# Side-chain changes in a minibinder against a predicted phosphoribosyltransferase

A tyrosine on one of the target's helices stood at the heart of this site, ringed by binder side chains. The target was a predicted phosphoribosyltransferase from Actinomycetes, and the binder was a helical protein of 72 residues. Every structure and binding outcome here was computed, and none was measured.

Target sequence: MIFRDRTEAGRLLAERVAETVGEGEHALVLALPRGGLPVAAPIAERLGADLDIVVVRKLGAPGWSEFGVGAIAEDGPPVYDRDNLRYARTTEQDMAETLAAERAELHRRVHRYRGSRPAPPVTGRVVVLVDDGLATGVTAHAALRWIRGRDPARVLLAVPVCAPQARDLLAPETDGVICLSAPPEFSAVGYWYEDFGQLTDDDVDEVLRRFHHALK

Starting binder: FEELYAGVKAYLNDEEKEILRQVYAEAEAAGNLRLFDIDKAFAEQAGIRDESRFDVLSLQFRQVSFALEAAQ

A model of the two together, with the target as the first chain:
Amino acid sequence: MIFRDRTEAGRLLAERVAETVGEGEHALVLALPRGGLPVAAPIAERLGADLDIVVVRKLGAPGWSEFGVGAIAEDGPPVYDRDNLRYARTTEQDMAETLAAERAELHRRVHRYRGSRPAPPVTGRVVVLVDDGLATGVTAHAALRWIRGRDPARVLLAVPVCAPQARDLLAPETDGVICLSAPPEFSAVGYWYEDFGQLTDDDVDEVLRRFHHALK
Amino acid sequence: FEELYAGVKAYLNDEEKEILRQVYAEAEAAGNLRLFDIDKAFAEQAGIRDESRFDVLSLQFRQVSFALEAAQ
């Protein structure tokens, strides 16, 4: 299944999420920026839910920053991929400088997207975590751990397309994983979209303004 | 090489396969077959930009390394 763009994928995904989450539950839809926002917006609209973001950053191996060995979300503790740490011959102690730098960048991004708004009110809520696809799941994993640490009523993970292995890895961290397609030869998220352009910070602001403007 | 990276090559185009072959040959000639270093050199030379594609490829390379460790 190949989607035209993230908005179409989000509209299709919204109908599947609505089979599991009722309007009376007053759900909180949380997007992983940036790509998760256009997927999440139709879902929030369909459910009559609140929409916000969870800000995450990957933690790269020393000497090879593109190789992710973990992630952080919001003010939460790091989540490490033990196998990737082993592969990179890196200990958690070796990550101290990288972690400090990534926390600083994460705080800048939180201020960029959220400004003075409070963190999303997760406690007691039915939470739907949304991204445009699930490749390895390391950033979603960090977000789920942060969400679970705030005592939600339930947490679901919803993505239009996922690698089957990532779905299986994350399922124990959720009360359910909803995906429209789980191709066995995944390759990349963008392969499953005709239009998969890079989103800007202004694109994120525009989506958030639609849901947060009325909260004055 | 062919047997070692058979699974990874399913995720690569013809140009990328040739780059991996060349990086492996250079590492072999230098006497350094640490797979993590080979994978890094490949990623740098192939110019893989898409984050999710990079992550998926990295997982395939890691699986090769772990299979070798289990055989020891």

That tyrosine, Y87, met binder helices 3 and 4, as did the target's loop residues W64 and F67. Helix 4 also paired charges with target K58, D81 and R86. Each variant was built on the incumbent, the best design so far. Below, residues belong to the binder unless assigned to the target.

## F36I + E69Q

With F36I + E69Q, predicted affinity fell sharply. F36 had lain against target W64, F67, Y87 and A88, and the smaller isoleucine no longer reached F67. Neutral glutamine gave up the salt bridge from E69 to target R86. Either loss could have mattered.

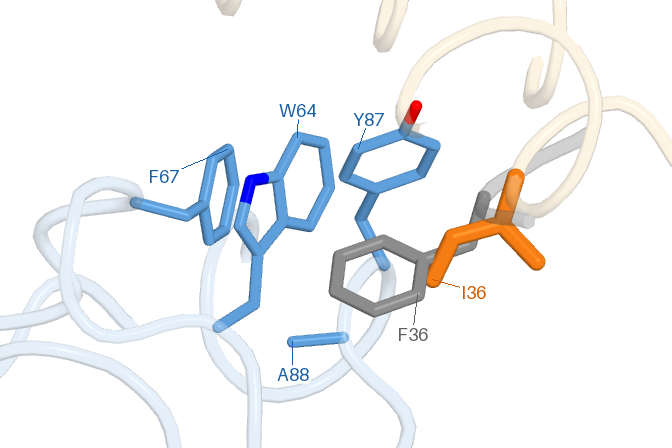
F36I beside target W64, F67, Y87 and A88, with the old side chain gray, the new one orange and target residues blue. The close-ups each come from a single predicted structure, whose polar contacts are dashed; the text goes by what most predictions agree on, which may be fewer bonds.

## D39L + F66L

Once D39L + F66L was made, binding was expected to be poorer. L39 touched target W64 and F67 but could not replace aspartate's hydrogen bond to target Y87. L66 lost the phenyl ring's hold on target D83, R86 and Y87. New backbone hydrogen bonds nearby apparently did not compensate.

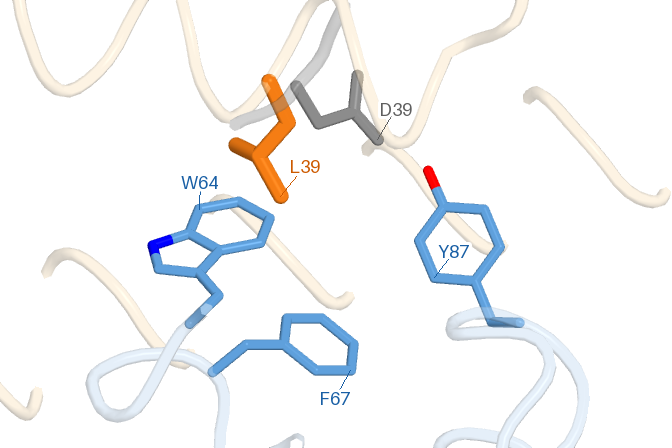
D39L with target W64, F67 and Y87.

## F54M + F61Y + S65D

For F54M + F61Y + S65D, modelled binding deteriorated greatly relative to the incumbent. The binder could not be placed reliably, so its new contacts were unknown. Previously, F54 had rested on target W64, E66 and F67, while S65 touched target Y87 and F61 only grazed it.

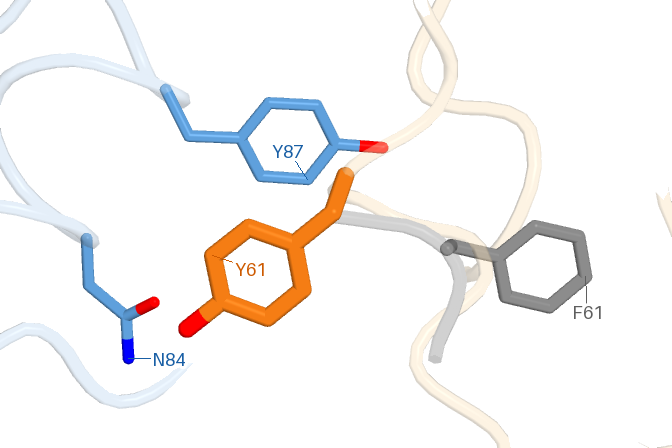
F61Y, laid onto the incumbent's pose, near target N84 and Y87.

## A10K + S58T

With A10K + S58T, computed affinity rose, and this variant became the incumbent. A10 had lacked a steady partner, whereas the long, positive lysine reached from helix 1 to form a salt bridge with target E185. Threonine kept serine's contact with target F67. The new charge pair was a plausible cause, though neither change was tested alone.

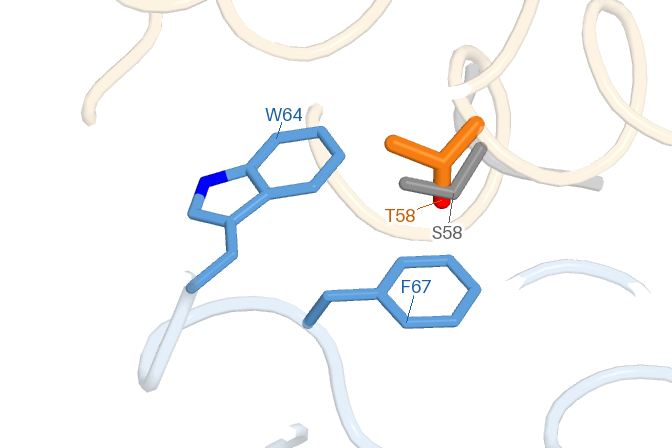
S58T with target W64 and F67.

## D39F + D55Y

After D39F + D55Y, binding was predicted to be much poorer. F39 added contact with target F67 but lost the hydrogen bond to target Y87. Y55 still touched target T136 but forfeited the salt bridge to target K58, and K10 parted from target E185. Aromatic bulk seemed a poor exchange for these polar pairings.

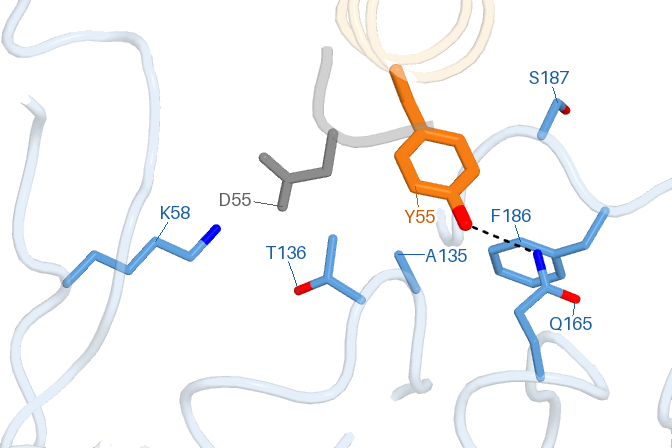
D55Y among target K58, A135, T136, F186 and S187.

## K40I + F54K

For K40I + F54K, predicted binding deteriorated steeply. I40 lay against target W64 and F67 without lysine's hydrogen bond to the backbone of target G63. K54 gained a salt bridge to target E66 but abandoned the ring's contacts with target W64 and F67, which may have been worth more.

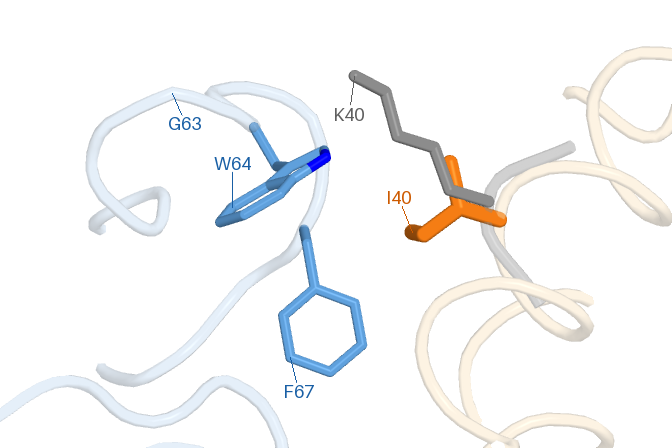
K40I with target G63, W64 and F67.

## K40E + F61L + R62N

With K40E + F61L + R62N, modelled affinity fell a long way, and no dependable arrangement of the complex emerged. R62 had formed salt bridges with target D81 and D83 and a hydrogen bond with target N84. A short, neutral asparagine probably could not sustain that network, although the charge reversal at position 40 and the ring lost at 61 were also suspects.

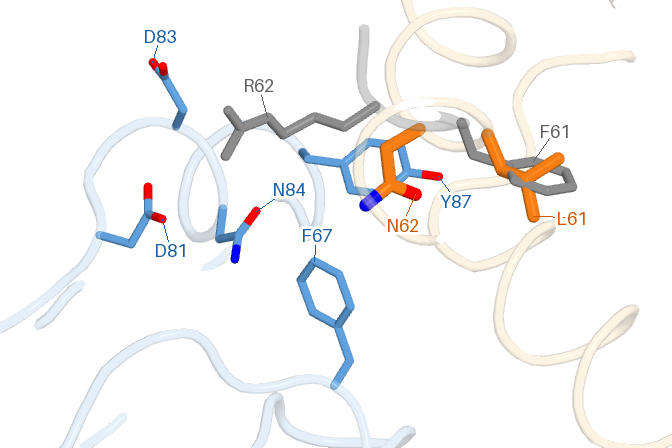
R62N and F61L, laid onto the incumbent's pose, near target F67, D81, D83, N84 and Y87.

## D39Q + T58S

Once D39Q + T58S was made, binding was expected to be better. The new incumbent carried K10 and Q39, with the original serine restored at 58. Glutamine preserved the hydrogen bond to target Y87 and the contact with target W64, and a neutral amide perhaps suited those aromatic neighbours better than a carboxylate. S58 still met target F67. Elsewhere, the L35 backbone gained a hydrogen bond to target Y87, and L59 reached target T136.

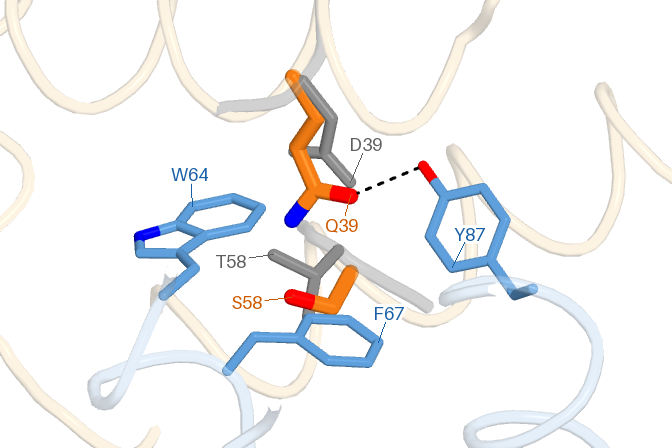
D39Q and T58S with target W64, F67 and Y87.

## D55S + R62V

For D55S + R62V, computed binding deteriorated. Serine lost the salt bridge to target K58. Valine touched target F67, D83 and Y87 but offered none of arginine's polar bonds. Both changes removed charges that had complemented the target, a likely reason for the decline.

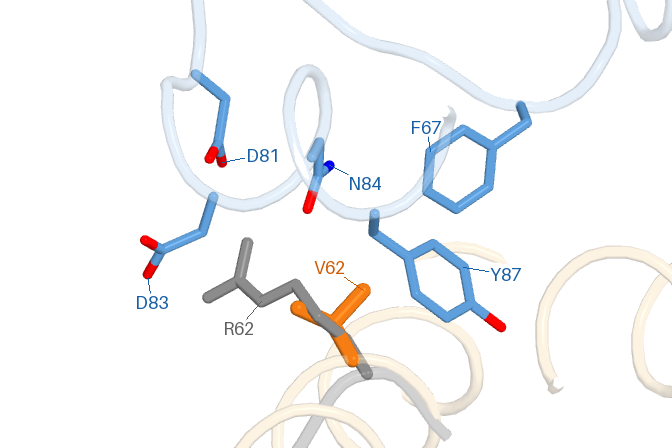
R62V with target F67, D81, D83, N84 and Y87.

## R34K + D50E

With R34K + D50E, predicted affinity fell, although both changes conserved charge. Lysine lost arginine's hydrogen bond to the backbone of target Y87 and still held a positive charge beside target R89. E50 gained a hydrogen bond to the backbone of target G190, apparently to little benefit.

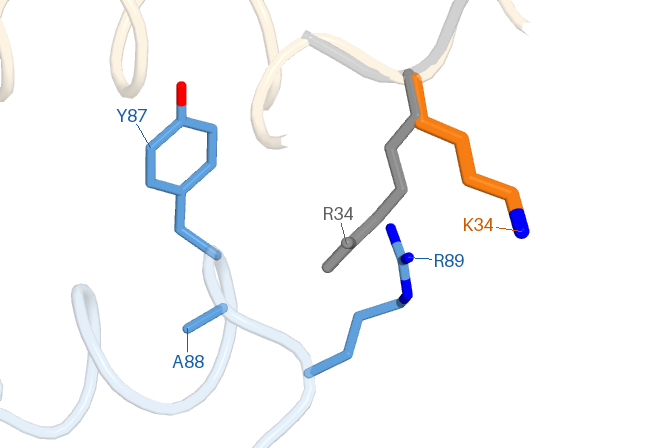
R34K with target Y87, A88 and R89.

## K10A + Q39P + L57I

After K10A + Q39P + L57I, binding was predicted to be far poorer, and the binder's placement was uncertain. Proline could not supply glutamine's hydrogen bond to target Y87 and may have distorted helix 3. In the incumbent, K10 only brushed target E185 and L57 had no consistent target partner, so proline was the likeliest, though unproven, cause.

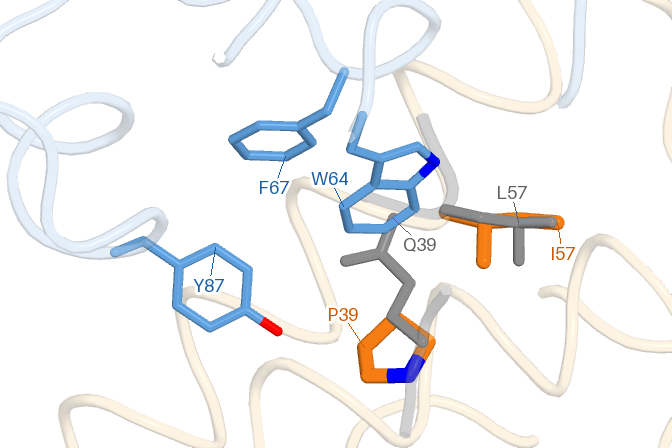
Q39P and L57I with target W64, F67 and Y87.

## D55S + S58M

For D55S + S58M, modelled binding deteriorated severely. S55 again lost the salt bridge to target K58. Methionine kept the contact with target F67 and extended to target N84, possibly crowding a space suited to a small residue. Both variants containing D55S lost ground, but neither isolated it.

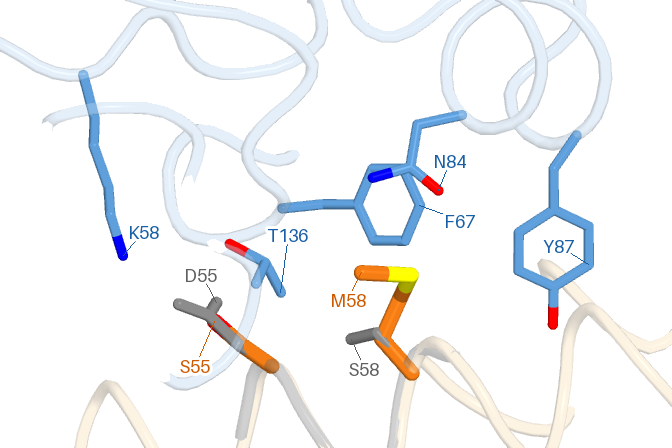
S58M and D55S with target K58, F67, N84, Y87 and T136.

## E51D + V56I

With E51D + V56I, computed affinity dropped sharply. Aspartate, one methylene shorter than glutamate, scarcely reached target K58, and the salt bridge disappeared. Isoleucine retained valine's partners, target F186 and S187. Lost reach was the more visible explanation, though extra bulk at 56 could have contributed.

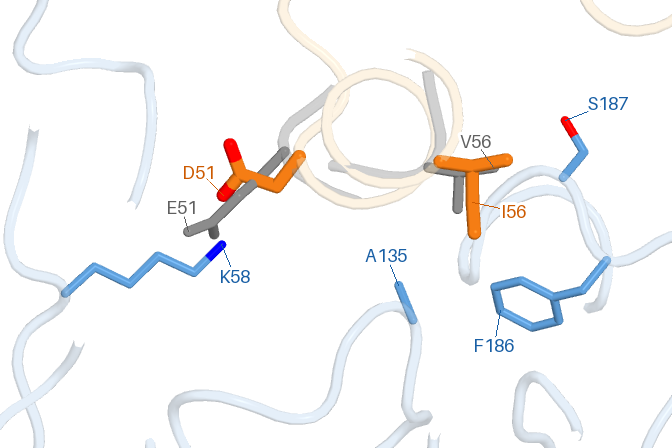
V56I and E51D with target K58, A135, F186 and S187.

## F36V + K40F

Once F36V + K40F was made, binding was expected to be much poorer. Of the partners of F36, valine kept only target Y87. F40 met target W64 and F67 but lost the hydrogen bond to the backbone of target G63. A ring one helical turn along seemed unable to make up for these losses.

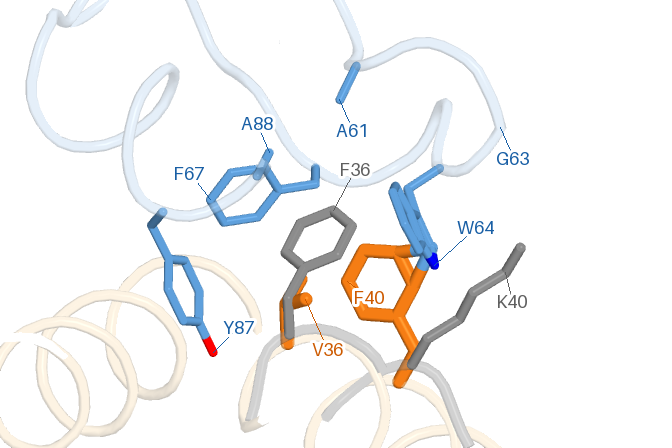
F36V and K40F with target G63, W64, F67, Y87 and A88.

## Y11R + R34D + L35P

For Y11R + R34D + L35P, predicted binding improved, and all three changes passed into the incumbent. D34 gave up arginine's hydrogen bond to the backbone of target Y87, but replaced a like-charge encounter with a salt bridge to target R89, plausibly the main gain. P35 kept the backbone hydrogen bond to target Y87 and sat at the start of helix 3, where proline is usually well tolerated. R11 made only glancing contact where tyrosine had rested on target S187.

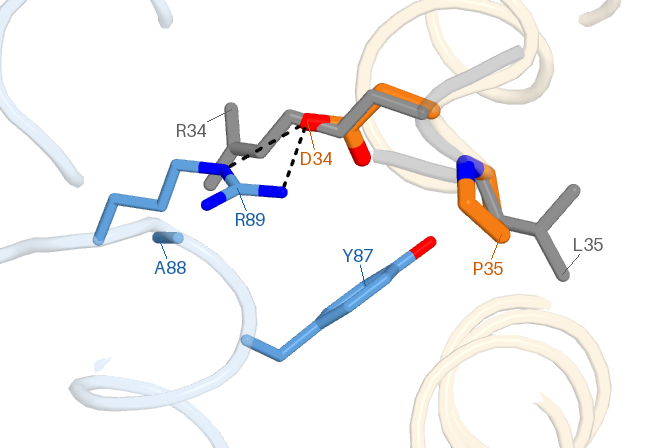
R34D and L35P with target Y87, A88 and R89.

## S58V + F61Y + R62W

With S58V + F61Y + R62W, modelled affinity fell steeply, and there was no trustworthy complex from which to read contacts. Tryptophan could not have reproduced arginine's salt bridges to target D81 and D83, and the larger residues at 58 and 61 may have added strain.

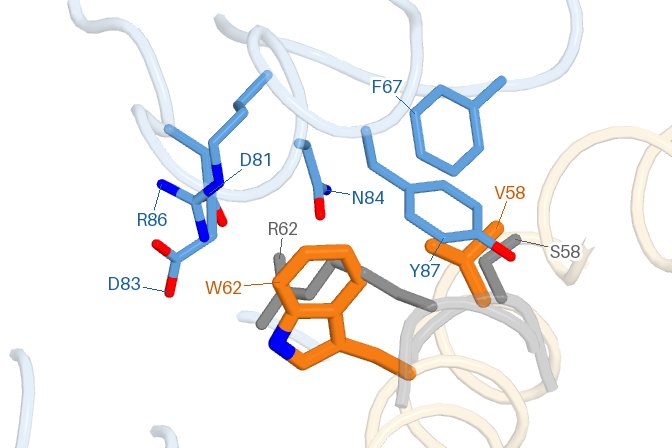
R62W and S58V, laid onto the incumbent's pose, near target F67, D81, D83, N84 and Y87.

## K9L + Q45R

After K9L + Q45R, binding was predicted to be comparable, and the incumbent stayed. Neither position touched the target steadily before or after. K10 regained its salt bridge to target E185 without evident benefit, a reason for caution about that pair's importance.

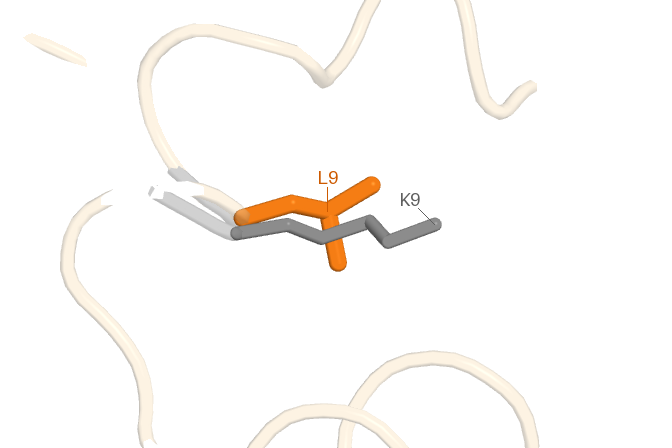
K9L, with no target residue close enough to be drawn.

## The final design and what the target wanted

The best design carried A10K + Y11R + R34D + L35P + D39Q. It was predicted to bind far better than the start, through a confidently modelled interface.

Final binder: FEELYAGVKKRLNDEEKEILRQVYAEAEAAGNLDPFDIQKAFAEQAGIRDESRFDVLSLQFRQVSFALEAAQ

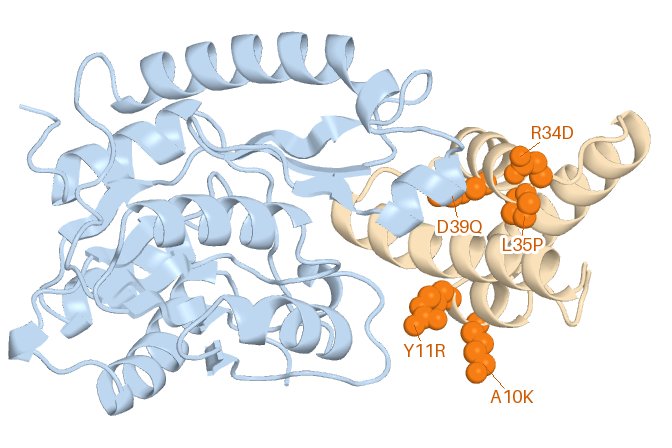
The final complex, with the target pale blue, the binder pale orange and side chains that differ from the start as orange spheres.

The predictions favored phenylalanines at 36 and 54 against target W64 and F67, with a small residue at 58. Around that core, they favored hydrogen bonds from Q39 and the backbone at 35 to target Y87, and from K40 to target G63. They also favored complementary charges with enough reach: R62 for target D81 and D83, E51 and D55 for target K58, D34 for target R89, and E69, alongside the ring of F66, for target R86.

Because changes came in groups, each preference remained an inference. Taken together, the predictions argued against shrinking the core rings, trading polar anchors for hydrophobic side chains, shortening a salt-bridging residue, or placing proline inside helix 3 instead of at its start.